# Substitutions in a minibinder against a gammaproteobacterial tail protein

A tryptophan on a loop of the target, just ahead of a valine-rich strand, is the landmark of this binding site. The target is a tail protein from Gammaproteobacteria, and its partner is a 67-residue minibinder.

Target sequence: MNQLKALTSYLLERKLVPAEQLHAGAQQLDLQLAWTQTELGLHMGNLRYRALFDLDDYSGHPGRLMALAGSWLEAKDPGRHLFALPAPTLTVKQKVPGSDLLDVSLALEFVEPLYLTEDAAGEIEVFGKTWSFQPHDLWVAEQGDVVVQGSTLP

Starting binder sequence: RRIPLPVDDQRAALRVLERIADRVSPDALITVNFVDKDGRRRAVTFRNADRRQGMAEALRFVRNANQ

That tryptophan, Trp139, meets binder residues including Phe34 and Phe61. The target strand from Glu142 to Gln149 pairs with the binder's first strand and N-terminal loop, while the binder's two helices reach the surface around target Leu82.

Every structure here, and every gain, loss or tie, comes from calculation rather than experiment. Each variant is built on the current lead, the best design so far, and compared with it.

## R60Q

With R60Q in place, the binder is predicted to outperform the starting design. In the binder's second helix, Arg60 rests against target Tyr115, whereas Gln60 lies against target Leu40 and Pro113. The shorter, uncharged side chain may suit these nonpolar neighbours better. Binder Asn64 also gains a hydrogen bond to the backbone of target Lys76. This variant becomes the current lead.

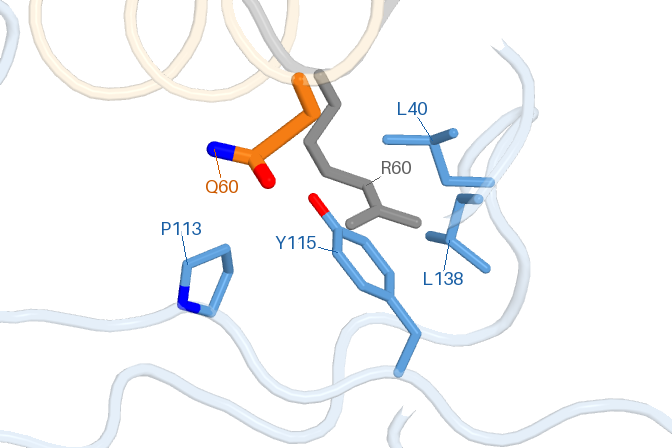
R60Q is shown with the old side chain in gray, the new one in orange, and target Leu40, Pro113, Tyr115 and Leu138 in blue. Dashes in these pictures mark polar contacts in a single prediction; only those that persist from model to model count as bonds in the text.

## V35I

The calculations indicate that V35I is about neutral toward complex formation. Val35, in the binder's first strand, forms backbone hydrogen bonds with target Glu142 and Gln143, and isoleucine keeps them. Both side chains are beta-branched and comfortable in strands, and the extra carbon finds no new partner. Valine stays.

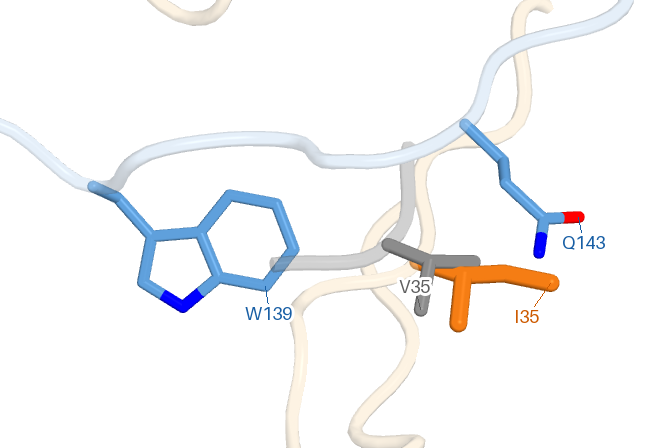
V35I is shown beside target Trp139 and Gln143.

## A65E

With A65E, the binder's modelled hold on the target is essentially unchanged. Ala65, in the binder's C-terminal loop, hydrogen bonds through its backbone to target Lys76, while Glu65 only grazes target Ala75 and Lys76. A glutamate near a lysine might suggest a salt bridge, but none appears, and the substitution is not kept.

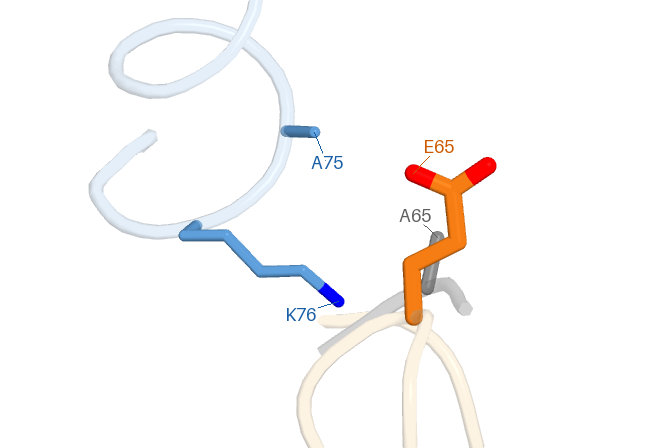
A65E is shown with target Ala75 and Lys76.

## V35N

Compared with the current lead, V35N is predicted to preserve affinity. Asparagine is polar and generally less suited to strands than valine, yet the binder's backbone still pairs with target Glu142 and Gln143. This suggests that the target mainly engages the main chain here. The current lead is unchanged.

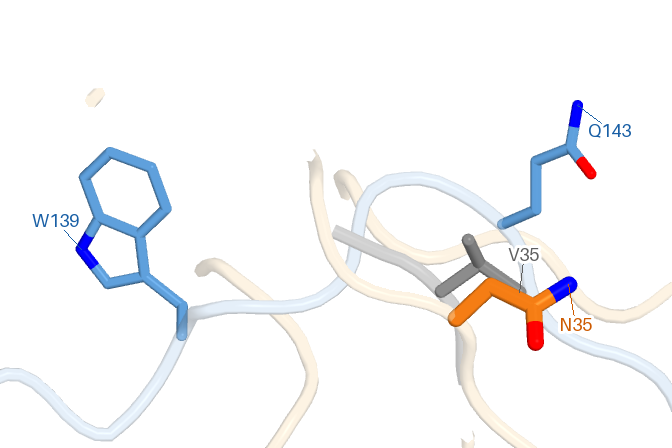
V35N appears alongside target Trp139 and Gln143.

## L14A

L14A is expected to make the binder far inferior to the current lead at binding the target. Leu14 extends from the binder's first helix onto target His81 and Leu82. With alanine there, the binder cannot be placed on the target reliably, so its new contacts are unknown. Removing most of a hydrophobic side chain plausibly deprives the helix of an anchor. Leucine is retained.

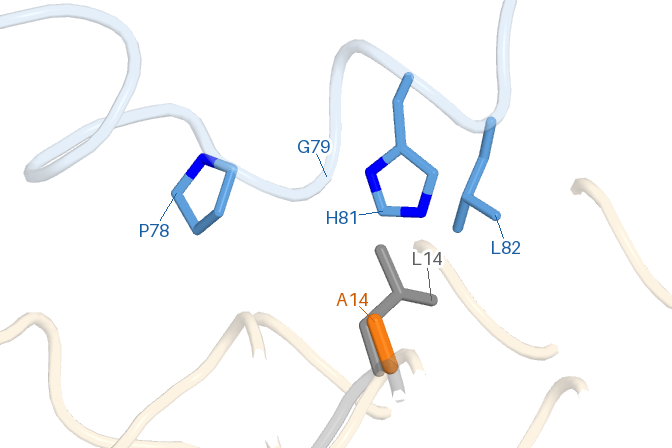
L14A is shown with target Pro78, Gly79, His81 and Leu82.

## R63K

R63K yields a binder computed to be roughly equivalent to the current lead. In the binder's C-terminal loop, Arg63 lies against target Val140 and hydrogen bonds to the backbone of Ala141. Lysine keeps the positive charge and the Val140 contact but loses that bond, while binder Arg11 gains packing against target Glu74. These small changes may offset each other, and Arg63 stays.

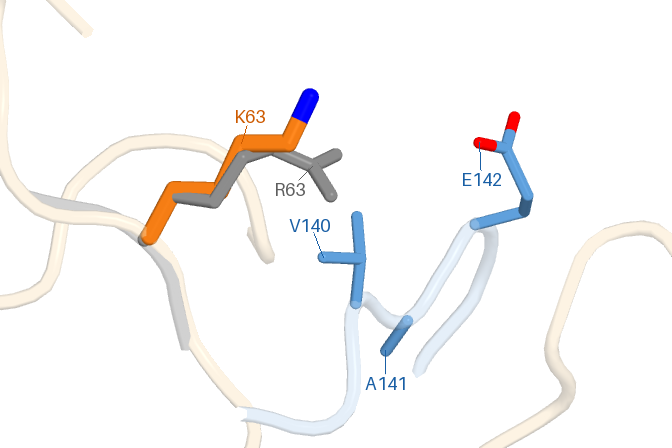
R63K is shown near target Val140, Ala141 and Glu142.

## T31R

Carrying T31R, the binder is predicted to match the current lead. Position 31 in the binder's first strand pairs with the backbone of target Val147 whether it holds threonine or arginine, which probably explains why a long, charged replacement is tolerated. Binder Gln60 loses its contact with target Pro113 at no evident cost. The substitution is not carried forward.

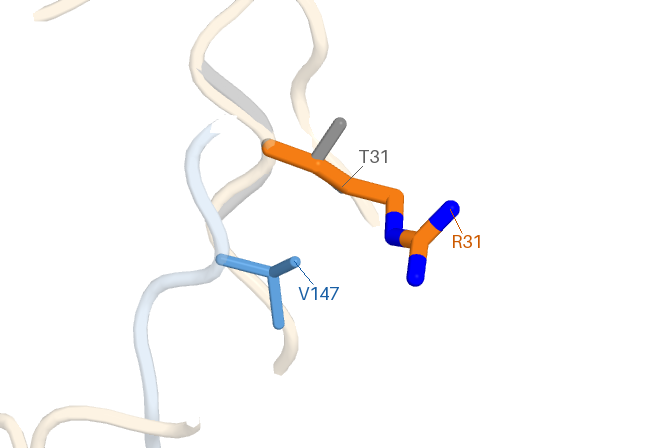
T31R is shown beside target Val147.

## N64P

The calculations indicate that N64P favors complex formation. Asn64, in the binder's C-terminal loop, touches target Lys76 and hydrogen bonds to its backbone. Proline gives up the bond but keeps the contact. Next door, binder Ala65 now settles against target Ala75 with a hydrogen bond between their backbones, and binder Arg11 gains packing against target Glu74.

Proline's ring restricts the backbone, so it may hold the loop in a shape that fits the end of this target helix. The current lead becomes R60Q/N64P.

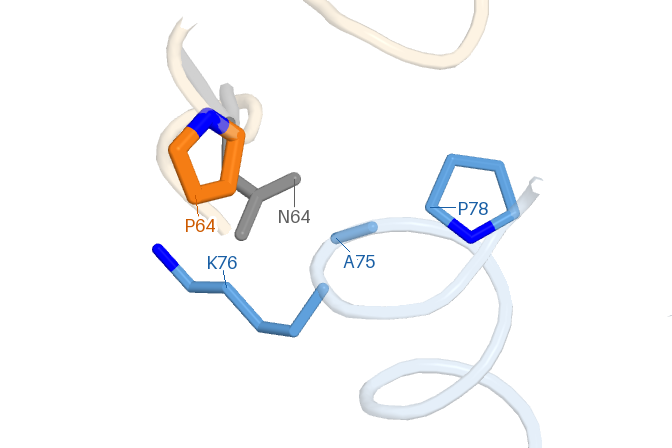
N64P is shown with target Ala75, Lys76 and Pro78.

## E57K

With E57K, the binder's predicted grip loosens sharply. Glu57 in the binder's second helix sits against target Thr38, whereas Lys57 finds no consistent partner on the target. The backbone bond between binder Ala65 and target Ala75 also disappears. Reversing the charge near target Glu39 might be unfavorable, or might disturb the arginine-rich binder itself, but the contacts do not establish why the loss is so large. Glutamate stays.

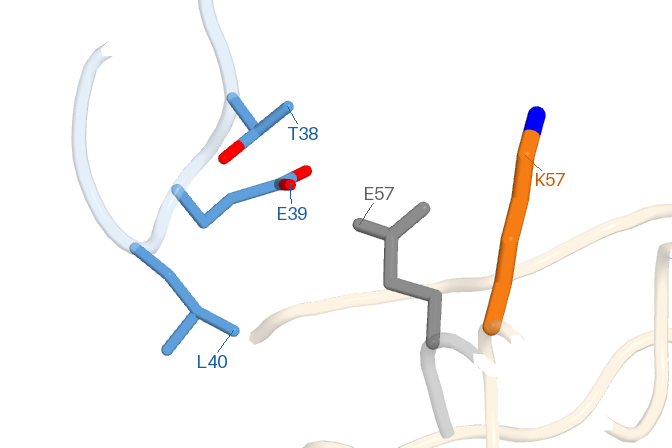
E57K appears with target Thr38, Glu39 and Leu40.

## L17E

Relative to the current lead, L17E is predicted to reduce affinity greatly. Leu17, in the binder's first helix, only brushes target Val146, and Glu17 makes no lasting contact with the target. Along the same helix, Leu14 loses its packing against target His81, and Glu18 loses its hydrogen bond to that residue.

So light a direct contact hardly accounts for the penalty. Leu17 may instead support the binder's hydrophobic core, where burying a charge would be costly and could shift the helix. The variant is dropped.

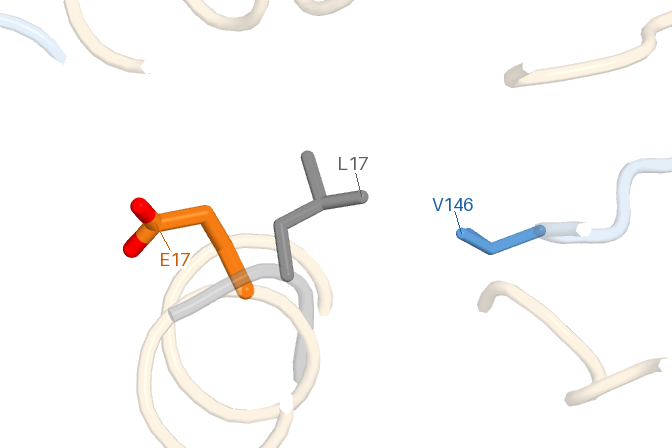
L17E is shown with target Val146.

## V35R

For binding the target, V35R is expected to leave the design on par with the current lead. Arginine maintains the first strand's backbone bonds to target Glu142 and Gln143, and forms no salt bridge despite the nearby acid. Hydrophobic, polar and charged replacements thus all fare alike at binder position 35, which remains valine.

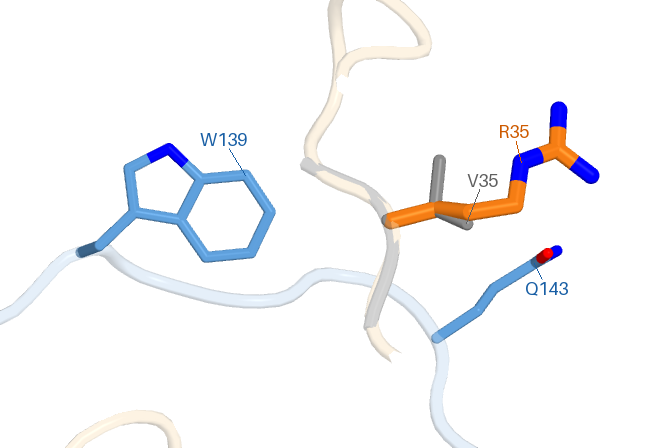
V35R is shown next to target Trp139 and Gln143.

## A28G

A28G gives a binder modelled as about equal to the current lead. Ala28, in the loop before the binder's first strand, rests on target Gly150, while glycine only skims target Gln149. Binder Arg42 also loses a hydrogen bond to the backbone of target Glu39. These contacts apparently contribute little on balance, and the current lead keeps alanine.

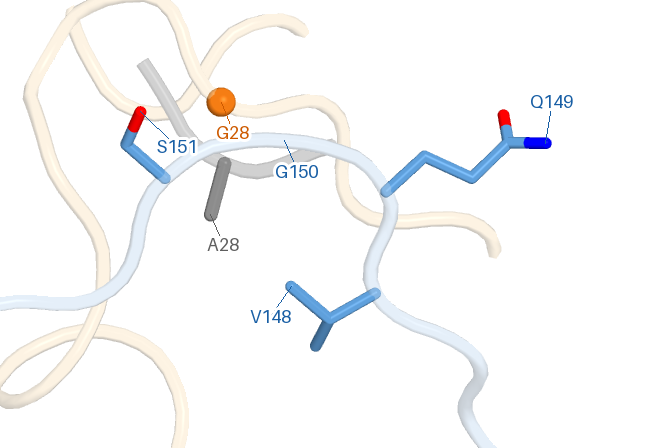
A28G is shown with target Val148, Gln149, Gly150 and Ser151.

## A56F

With A56F in place, the binder is predicted to outperform the current lead. Ala56, in the binder's second helix, reaches only target Phe83. Phenylalanine keeps that contact and extends to target Asn46, Leu82, Val111, Glu112 and Pro113. The ring appears to fill a largely hydrophobic hollow that a methyl group leaves open.

Binder Leu14 and Glu18 lose their respective packing and hydrogen bond with target His81, but the newly covered surface presumably outweighs this. The current lead becomes A56F/R60Q/N64P.

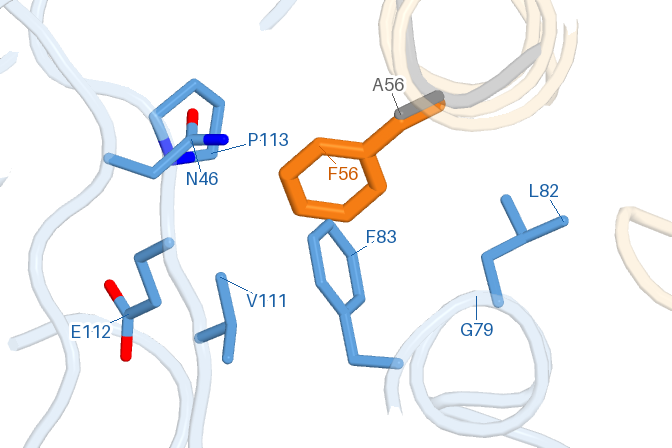
A56F is shown among target Asn46, Gly79, Leu82, Phe83, Val111, Glu112 and Pro113.

## L5R

The calculations indicate that L5R disfavors complex formation. Leu5, in the binder's N-terminal loop, lies across target Gly144, Asp145 and Val146 and shares a backbone hydrogen bond with Gly144. Arginine keeps only the bond. Binder Arg2 also loses packing against target Asp145, as does binder Val7 against target Ala141.

Unlike position 35, this binder position uses its side chain as well as its backbone, and the leucine probably helps seat the whole loop. It is retained.

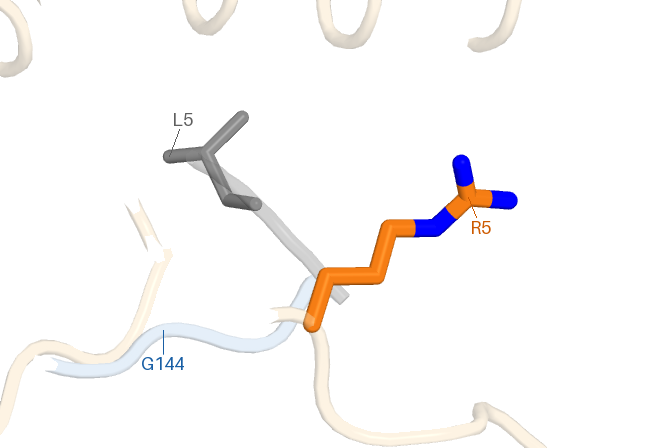
L5R is shown near target Gly144, with the old binder laid onto the new pose.

## V32I

With V32I, the computed hold on the target stays about the same. Either residue, in the binder's first strand, presses against target Val146, so this conservative change seems to preserve the hydrophobic match without extending it. Binder Leu5 loses its contact with target Asp145, with no clear penalty. Val32 stays.

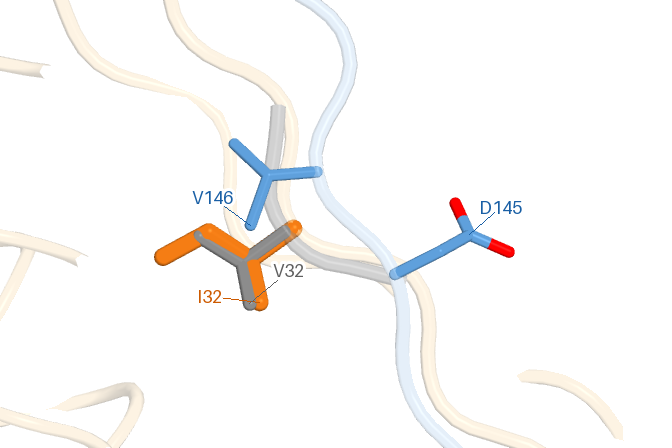
V32I is shown beside target Asp145 and Val146.

## A43F

Compared with the current lead, A43F is predicted to preserve affinity. Ala43, in the binder's second strand, hydrogen bonds through its backbone to target Glu39. Phenylalanine replaces that bond with packing against the same residue, and binder Asp36 gains a hydrogen bond to target Trp139. An acidic loop residue probably offers an aromatic ring little hydrophobic surface to cover. The substitution is not adopted.

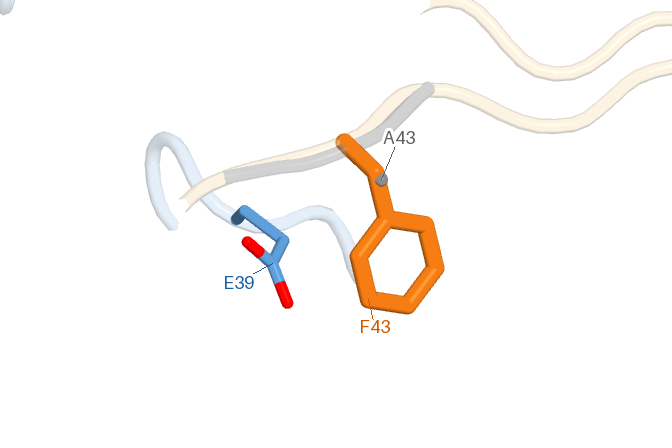
A43F is shown with target Glu39.

## L14A in the A56F/R60Q/N64P background

In this background, L14A is expected to make the binder inferior to the current lead. Binder Leu14 now lies against target Leu82, and alanine gives that up for a faint touch on target His81. Binder Glu18 regains its hydrogen bond and packing with His81, and binder Val24 meets target Thr152, but these apparently do not compensate.

The penalty is smaller than before, perhaps because binder Phe56 also covers target Leu82, although the two backgrounds differ by N64P as well. Leucine stays.

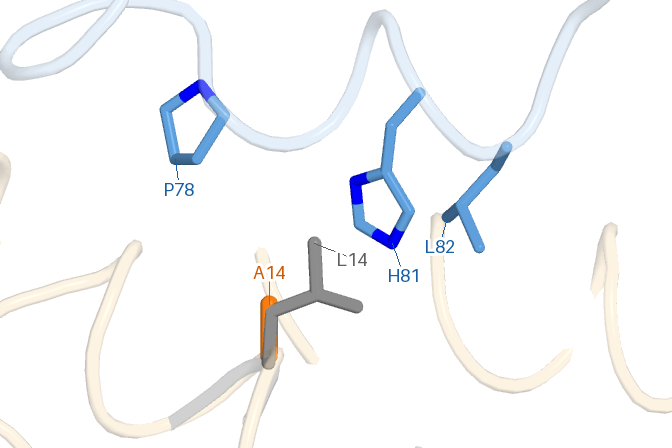
L14A is shown alongside target Pro78, His81 and Leu82.

## The resulting design

The best design overall is A56F/R60Q/N64P. It is predicted to bind far better than the starting design, and its interface is modelled with confidence.

Final binder sequence: RRIPLPVDDQRAALRVLERIADRVSPDALITVNFVDKDGRRRAVTFRNADRRQGMFEALQFVRPANQ

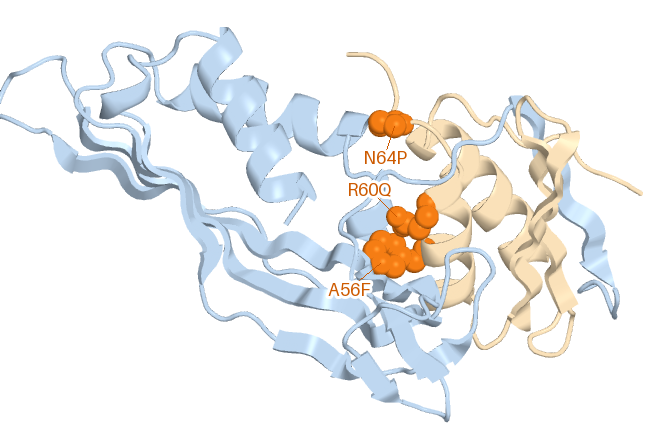
The whole final complex is shown with the target in pale blue, the binder in pale orange, and the A56F/R60Q/N64P side chains as orange spheres.

## What this target wants from a binder

The predictions favor a binder that pairs its backbone with the target strand from Glu142 to Gln149 and surrounds that pairing with hydrophobic contacts. Binder positions 31 and 35 work through the main chain and tolerate the replacements tried, while position 32 accepts valine or isoleucine against target Val146. Binder Phe34 and Phe61 meet target Trp139 in both the starting and final designs, though no variant tests their contribution.

Side chains matter more elsewhere on the binder. The calculations prefer leucine at position 5 over the target strand, at 14 against target Leu82, and at 17, probably to support the fold. They favor a large aromatic ring at 56 among target Leu82, Phe83, Val111 and Pro113, glutamate at 57 beside target Thr38, neutral glutamine at 60 against target Leu40 and Pro113, and proline at 64 next to target Lys76.

The predictions argue against trimming binder Leu14 to alanine, replacing Leu5 or Leu17 with a charged residue, or reversing the charge of Glu57. Simply placing an opposite charge near target Lys76 or Glu142 brings no predicted gain, and added bulk appears to help where the target has a hydrophobic hollow to receive it.